# Designing a minibinder for a ferritin/DPS domain protein

The target is a ferritin/DPS domain-containing protein from Bacteroidota.

Target sequence: MKQNIDIEGLRIEHTVSILNILEADEYILLTKTRCAHRNVSSEDLSEFHIFINEQSNAINQIVEEVEEKVFALGQTRIGSLKEFLDLTHLAEQKQDYSNSIETTQNLIEDHESIVNFLKDVLKIPHKPNDFAESAFLADVLGKHEIMILELKAFISKKKNRSIRVPENIFKYAQAN

Starting binder: SKKEIIKVIIELIIMLLILAKAIRKRSRSSGQSPRSRRYDRKAVKRIIEMIKKLIELLIKVLQ

Modelled complex:
């Protein structure tokens, strides 16, 4: 009495597999971003702490949106640390957060890992009934790309301050 | 229609193959824990099982 394979059920399982991997990576990145916010010492710009906190909030919102998608598909959401550690491919955090540039570079690598995974799974555009899934994943990808740009801008700004760029160029732009 | 069912089955197989490839690509990265690597092997095995079921269904539809 074996019936036909449930094609829609397999499609849902495929989608949930992607979303669970993404959620695990996002949770690990969230913890690392929060750790950077709390533990990068110092008089490194209050700007760093402000934008890193904003990034942690954005990542938390991505986690919530992923969980909503899984729930909307009628599936049990993952939520244990064991499940996240089983699924994530992000490297566990380094033990030394004293250097804000190194910390920021590590976060960039994590964001890029997520972006690369999303690019890989988005390579097939011809899903007959999954346009909304593809649009959601593309939106998440774009959010990570924006956060990468912010992290890179911080590195560039701090690098320029350390090099002591001559200020006369800026004085011409401001004097007028 | 039968043609549309065949197209949907093939598309799902391709999507599953791409997901399996993406998981295996990430498993080659340095720094992956033994736990995560073992879980990835199980995930790929499950995806292969789903593909096998879809291939069996495709053969049945073609008969």
């Amino acid at each position: 009495m074996k019936q036909n394979i449930d094609i829609e059920g397999l499609r849902i399982e495929h989608t949930v597999s992607i979303l669970n991997i993404l959620e695990a990576d996002e949770y690990i990145l969230l913890t690392k971003t929060r750790c950077a916010h709390r533990n990068v010492s110092s008089e490194d710009l209050s700007e760093f702490h402000i934008f890193i906190n904003e990034q942690s909030n954005a990542i938390n919102q991505i986690v919530e949106e992923v969980e909503e998608k899984v729930f909307a598909l009628g599936q049990t959401r993952i939520g244990s640390l064991k499940e996240f550690l089983d699924l994530t491919h992000l490297a566990e955090q380094k033990q030394d957060y004293s250097n804000s540039i190194e910390t920021t570079q590590n976060l960039i690598e994590d964001h890029e890992s997520i972006v690369n995974f999303l690019k890989d799974v988005l390579k097939i555009p011809h899903k007959p009934n999954d346009f909304a899934e593809s649009a959601f994943l593309a939106d998440v990808l774009g959010k990570h790309e924006i956060m990468i740009l912010e992290l890179k801008a911080f590195i560039s700004k701090k690098k320029n301050r350390s090099i002591r760029v001559p200020e006369n160029i800026f004085k011409y732009a401001q004097a007028n | 229609s039968k043609k549309e069912i065949i197209k949907v089955i093939i598309e799902l197989i391709i999507m599953l193959l791409i997901l399996a490839k993406a998981i295996r690509k990430r498993s080659r990265s340095s720094g992956q824990s033994p736990r995560s690597r073992r879980y990835d092997r199980k995930a790929v095995k499950r995806i292969i099982e789903m593909i096998k079921k879809l291939i069996e269904l495709l053969i049945k539809v073609l008969q």

All structures and binding effects here are computed estimates, untested by experiment.

## p.Leu12Lys

Q: Binder Leu12 packs against target Leu10 and Arg11. What would you expect from p.Leu12Lys?

A: Expect much weaker binding than for the starting design, the current lead. No reliable pose emerges, perhaps because lysine brings positive charge beside target Arg11 and spoils a hydrophobic contact.

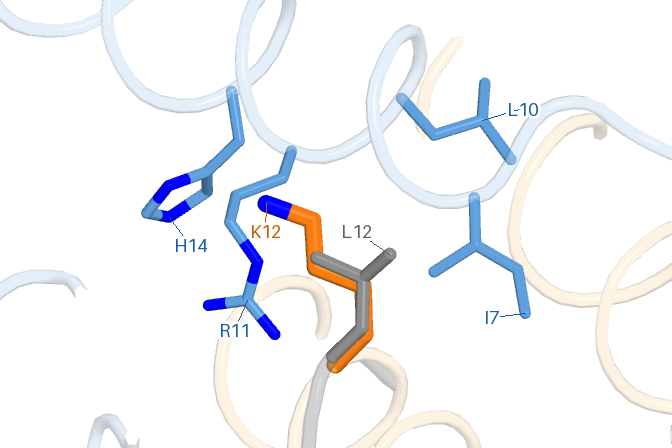
p.Leu12Lys overlaid on the earlier pose near target Leu10 and Arg11, with the old side chain gray, the new orange and target residues blue. The close-ups each come from a single predicted structure, whose polar contacts are dashed; the text follows the consensus of the predictions, so the two can differ.

## p.Leu19Met

Q: Binder Leu19 rests on target His14, Ile18 and Phe117. How might p.Leu19Met affect complex formation?

A: It is predicted to be strongly disfavoured, with no dependable pose. Methionine is hydrophobic too, so shape probably matters here.

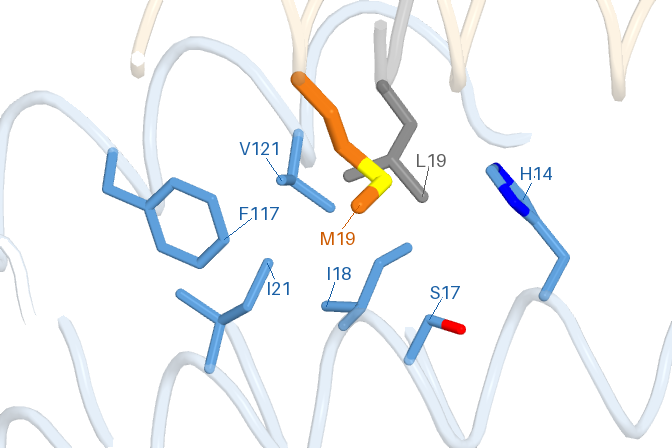
p.Leu19Met with target His14, Ile18 and Phe117.

## p.Leu19Ile

Q: Does p.Leu19Ile, placing leucine's isomer at those same contacts, favour binding or disfavour it?

A: The prediction disfavours it heavily, and placement is again uncertain. Branching nearer the backbone may spoil the fit.

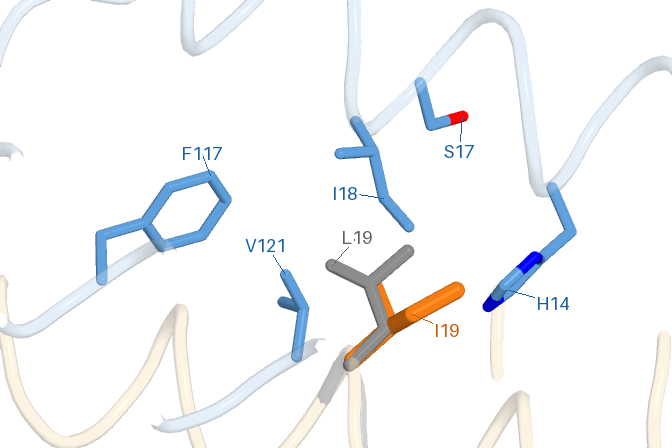
p.Leu19Ile overlaid on the earlier pose, near target His14, Ile18 and Phe117.

## p.Ile23Thr

Q: Binder Ile23 packs against target Ile21. Does p.Ile23Thr sacrifice binding strength?

A: Yes, predicted strength falls. The binder docks differently, with Thr23 only grazing target Asp120. A smaller, polar side chain probably anchors poorly on target Ile21.

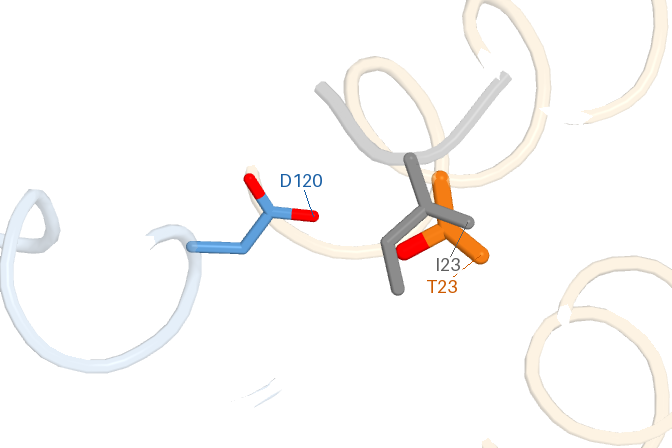
p.Ile23Thr near target Asp120, with the old binder overlaid on the new pose.

## p.Arg26Lys

Q: Binder Arg26 salt-bridges to target Asp25, hydrogen-bonds to His89 and packs against His89 and Phe117. Is p.Arg26Lys worth pursuing?

A: No, it is predicted to bind worse. Lysine keeps the salt bridge and packing, and binder Ile14 reaches target Pro125, but binder residues 26 and 32 both lose hydrogen bonds to target His89. Arginine's forked tip seems to supply more than charge.

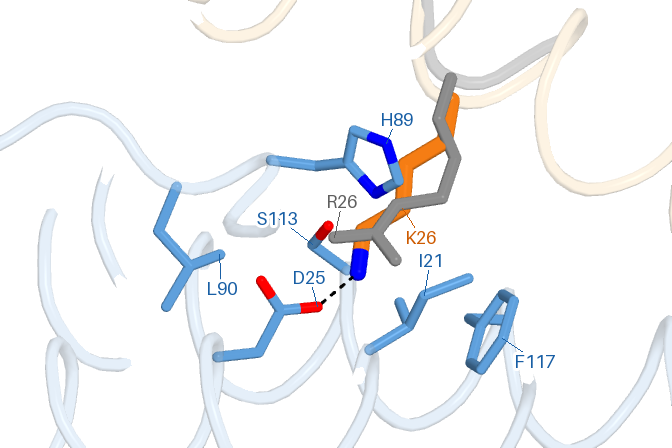
p.Arg26Lys with target Asp25, His89 and Phe117.

## p.Leu19Asp

Q: What would you expect if p.Leu19Asp replaced the binder leucine lying against target His14, Ile18 and Phe117?

A: Expect far weaker binding. Aspartate hydrogen-bonds to target His14 and still meets Ile18, but loses Phe117. Binder Leu12 leaves target Leu10, and binder Met15 loses its backbone hydrogen bond to target His14. Charge likely sits badly in this largely hydrophobic site.

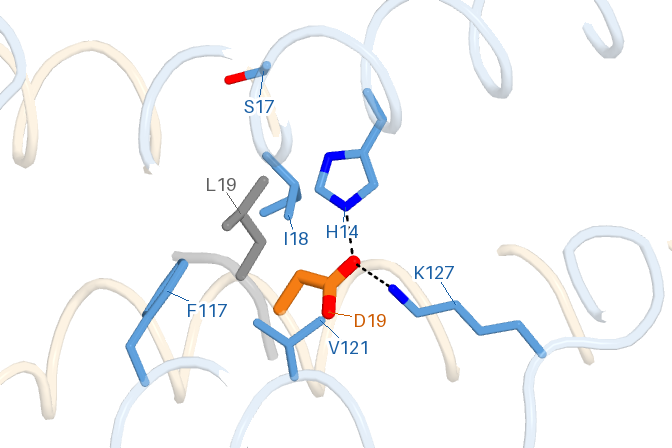
p.Leu19Asp with target His14, Ile18 and Phe117.

## p.Tyr39Gln

Q: Binder Tyr39, in the second helix, lies against target loop-adjacent residues Asp86 and Leu87. What does p.Tyr39Gln do to complex formation?

A: It is predicted to be favoured, and this variant becomes the current lead. Gln39 packs only against target Asp86, while binder Ile18 gains target Val121. A flexible polar side chain may suit this acidic spot better than a ring.

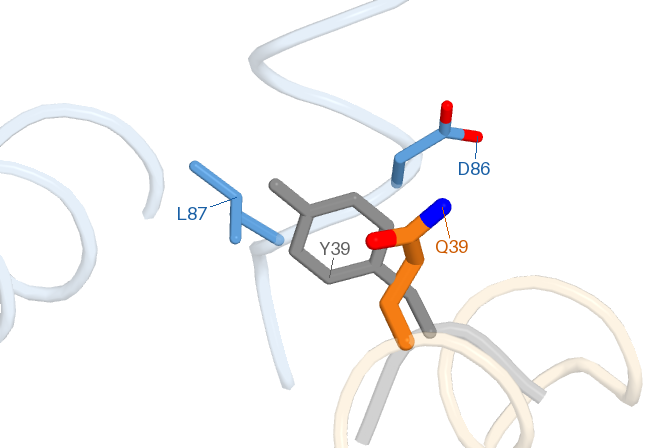
p.Tyr39Gln with target Asp86 and Leu87.

## p.Ala43Glu

Q: Binder Ala43 has no consistent target contact. Does p.Ala43Glu favour binding or disfavour it?

A: The prediction favours it, so the current lead now carries p.Tyr39Gln/p.Ala43Glu. Binder Glu43 and Gln39 both pack against target Leu87, and binder Arg46 gains a hydrogen bond to target Ser17, though binder Ile18 leaves target Val121. Glutamate's extra reach may help fill a gap.

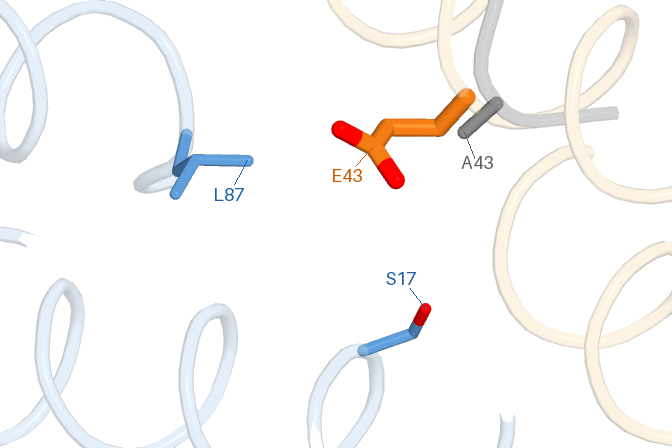
p.Ala43Glu with target Ser17 and Leu87.

## p.Met50Ile

Q: Binder Met50 spans target Leu10 and Glu13. Does p.Met50Ile cost binding strength?

A: Yes, in the model it does. Isoleucine keeps only target Leu10. Binder Ile9 and Leu57 lose target Ile7, and binder Glu43 loses target Leu87. The shorter, branched side chain may shift how the binder sits.

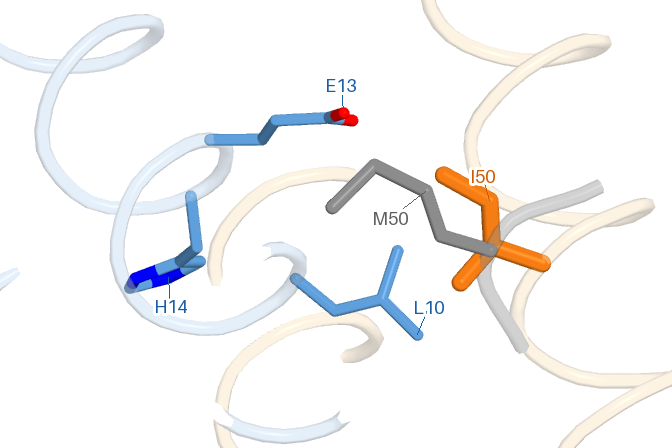
p.Met50Ile with target Leu10 and Glu13.

## p.Ser36Arg

Q: Binder Ser36 hydrogen-bonds to the backbone of target Thr88. Is p.Ser36Arg worth pursuing?

A: No, modelled binding is worse. Arginine merely brushes target Leu85, Thr88 and His89, and binder Gln39 and Glu43 lose their packing. New contacts elsewhere, including binder Met15 with target Phe131, do not compensate. Arginine is probably too long for this close approach.

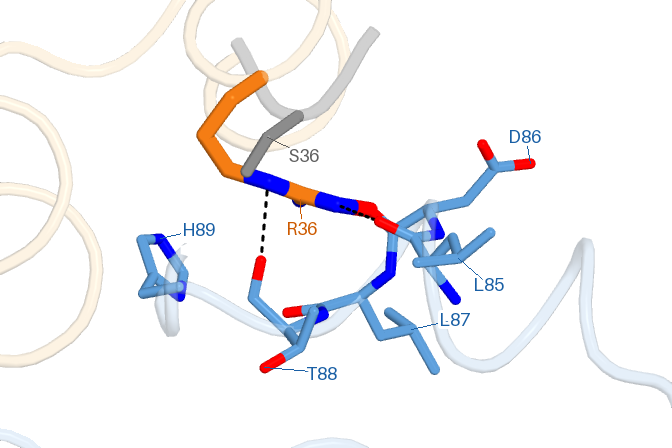
p.Ser36Arg with target Leu85, Thr88 and His89.

## p.Arg46Glu

Q: Binder Arg46 salt-bridges to target Glu13 and hydrogen-bonds to Ser17. What would you expect from p.Arg46Glu?

A: Expect much weaker binding. Glu46 holds no lasting contact, and its negative charge plausibly repels target Glu13.

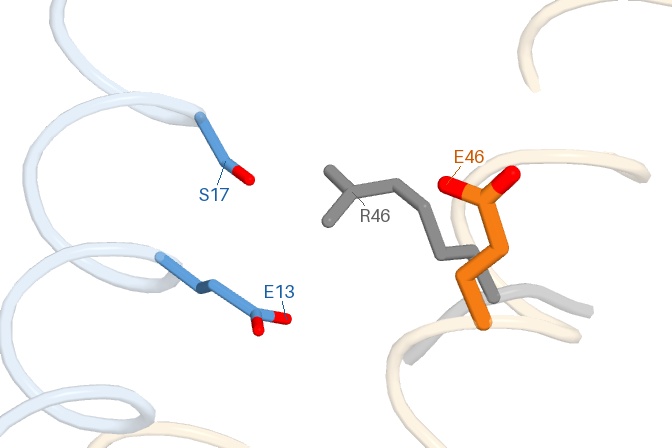
p.Arg46Glu with target Glu13 and Ser17.

## p.Leu16Asn

Q: Binder Leu16 leans on target His14. How would complex formation respond to p.Leu16Asn?

A: It is predicted to be disfavoured. Asparagine keeps the contact and adds a hydrogen bond, but binder Leu12 loses target Leu10. That bond apparently cannot replace leucine's hydrophobic surface.

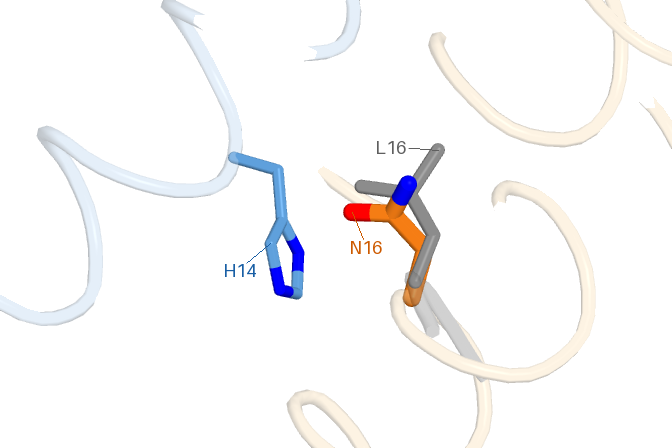
p.Leu16Asn with target His14.

## p.Glu43Phe

Q: Binder Glu43 packs against target Leu87. Does p.Glu43Phe favour binding or disfavour it?

A: The model disfavours it. Phenylalanine touches both target Ile21 and Leu87, while binder Arg46 loses its bond to target Ser17. Despite the extra packing, a bulky ring may fit less well than a flexible side chain.

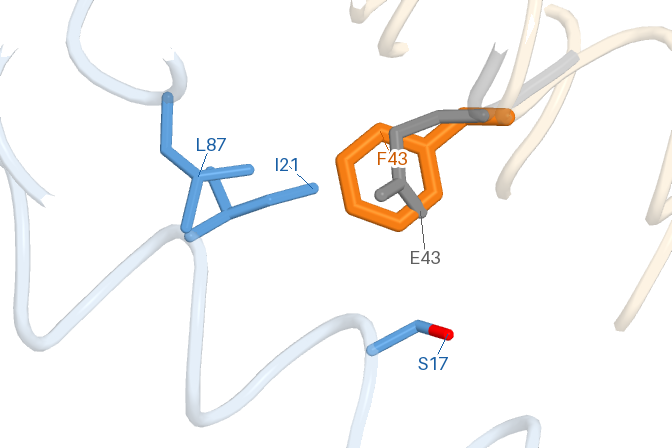
p.Glu43Phe with target Ser17, Ile21 and Leu87.

## p.Leu57Gln

Q: Binder Leu57, late in the second helix, meets target Ile7. Does p.Leu57Gln sacrifice strength?

A: Yes, a large loss is predicted, and no trustworthy pose remains. A polar amide may disrupt hydrophobic packing against the target or within the binder.

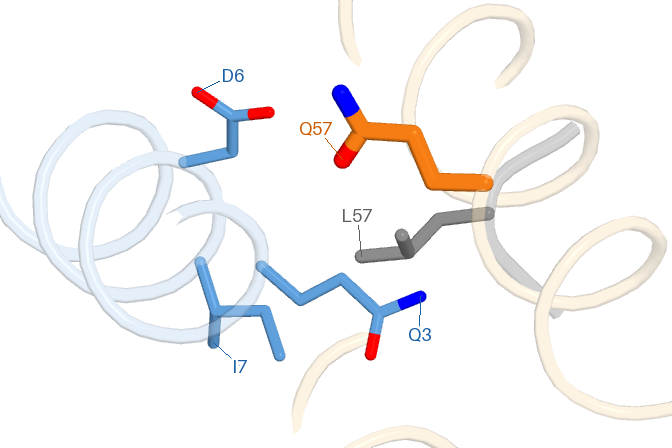
p.Leu57Gln overlaid on the earlier pose, near target Ile7.

## p.Arg46Asn

Q: Is p.Arg46Asn, at the binder arginine that engages target Glu13 and Ser17, worth pursuing?

A: Not for binding, which is predicted to stay about the same, so the current lead stands. Asn46 has no persistent contact, while binder Met15 and Ile18 gain target Phe131 and Val121. Arginine's bonds thus look dispensable, suggesting that glutamate suffered mainly from its charge.

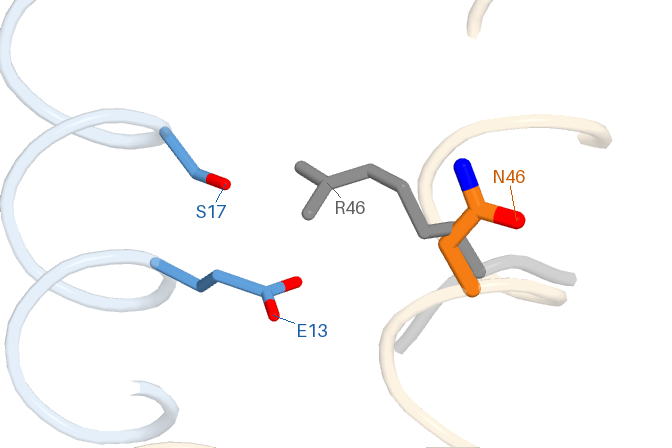
p.Arg46Asn with target Glu13 and Ser17.

## p.Arg35Glu

Q: Binder Arg35 packs against and salt-bridges to target Asp86. What would you expect from p.Arg35Glu?

A: Expect roughly unchanged binding, so the mutation is not kept. Glutamate only skims target Lys82 and Asp86, and binder Gln32 stops packing against target His89. With both charges nearby on the target, either sign may be tolerable.

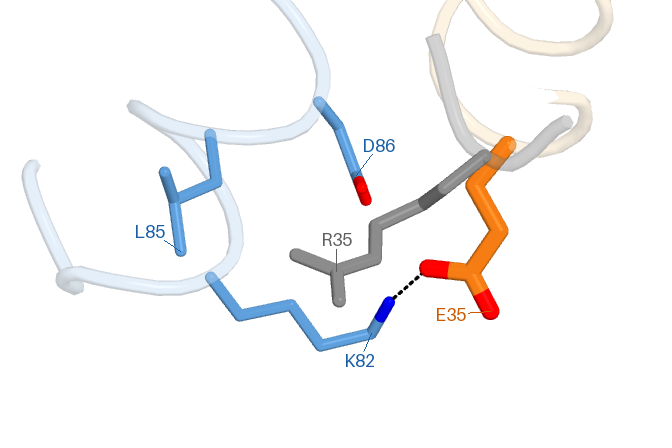
p.Arg35Glu with target Lys82 and Asp86.

## p.Gln39Phe

Q: Binder Gln39 contacts target Asp86 and Leu87. What follows for complex formation from p.Gln39Phe?

A: It is predicted to be disfavoured. Phenylalanine keeps only target Asp86. Binder Glu43 leaves target Leu87 and replaces binder Arg46 in bonding to target Ser17. As with tyrosine, a ring seems less suitable than glutamine.

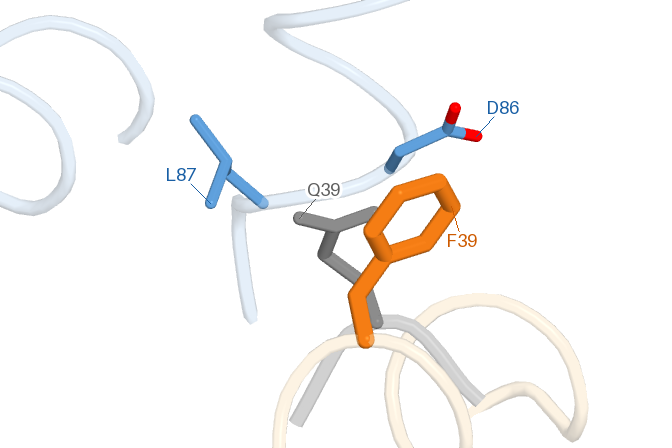
p.Gln39Phe with target Asp86 and Leu87.

## p.Ile23Val

Q: Does p.Ile23Val, trimming the binder residue that packs against target Ile21, favour binding or disfavour it?

A: The prediction disfavours it. Valine scarcely reaches target Ile21, though binder Met15 gains target Phe131. Together with threonine, this suggests that isoleucine's extra length matters.

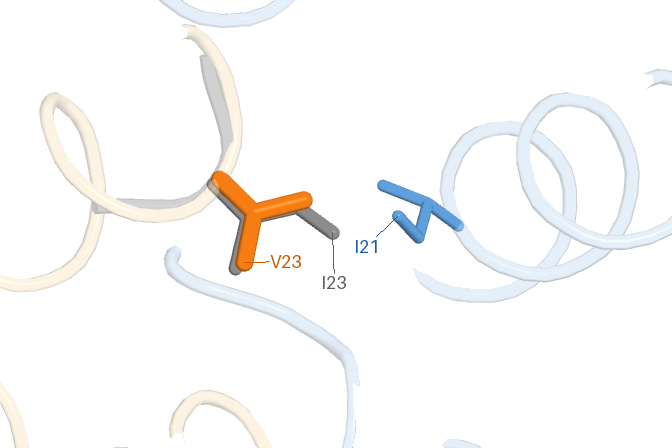
p.Ile23Val with target Ile21.

## p.Ser27Glu

Q: Binder Ser27, in the first helix, only grazes target His89. Does p.Ser27Glu give up binding strength?

A: Yes, computed strength drops. Glutamate makes similarly faint contact, so the contacts do not explain the loss.

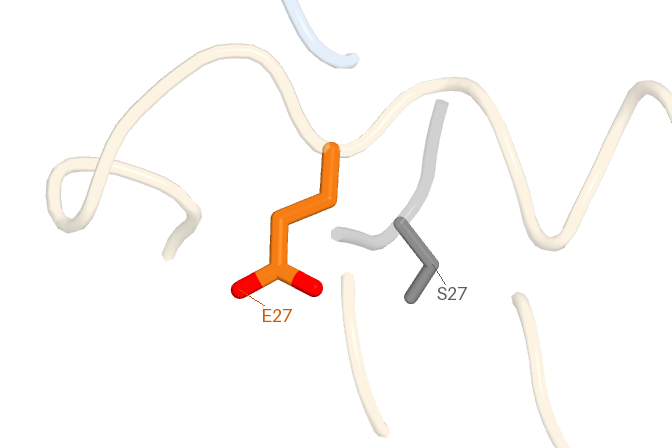
p.Ser27Glu with the old binder overlaid on the new pose and no target residue close enough to draw.

## The final design and what the target wants

The best design is p.Tyr39Gln/p.Ala43Glu, predicted to bind far better than the start, with a confidently modelled interface.

Final binder: SKKEIIKVIIELIIMLLILAKAIRKRSRSSGQSPRSRRQDRKEVKRIIEMIKKLIELLIKVLQ

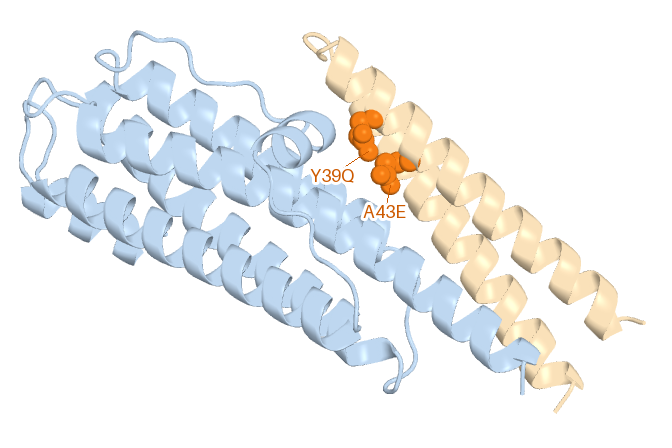
The final complex, with target pale blue, binder pale orange and side chains changed from the start as orange spheres.

The predictions favour a closely fitted hydrophobic face. Binder Leu19, against target His14, Ile18 and Phe117, tolerates none of the replacements tried. Binder Leu12 on target Leu10 and Leu57 on target Ile7 suffer badly from charged or polar substitutes. Binder Leu16, Ile23 and Met50 also do best as they are, so avoid shortening them.

Around target His89, the predictions favour binder Arg26, which also pairs with target Asp25, and small Ser36, which bonds to the target's backbone. Near target Leu87, they favour flexible, polar Gln39 and Glu43 over aromatic rings. The salt bridges from binder positions 35 and 46 appear optional, but avoid glutamate at 46, facing target Glu13, and at 27.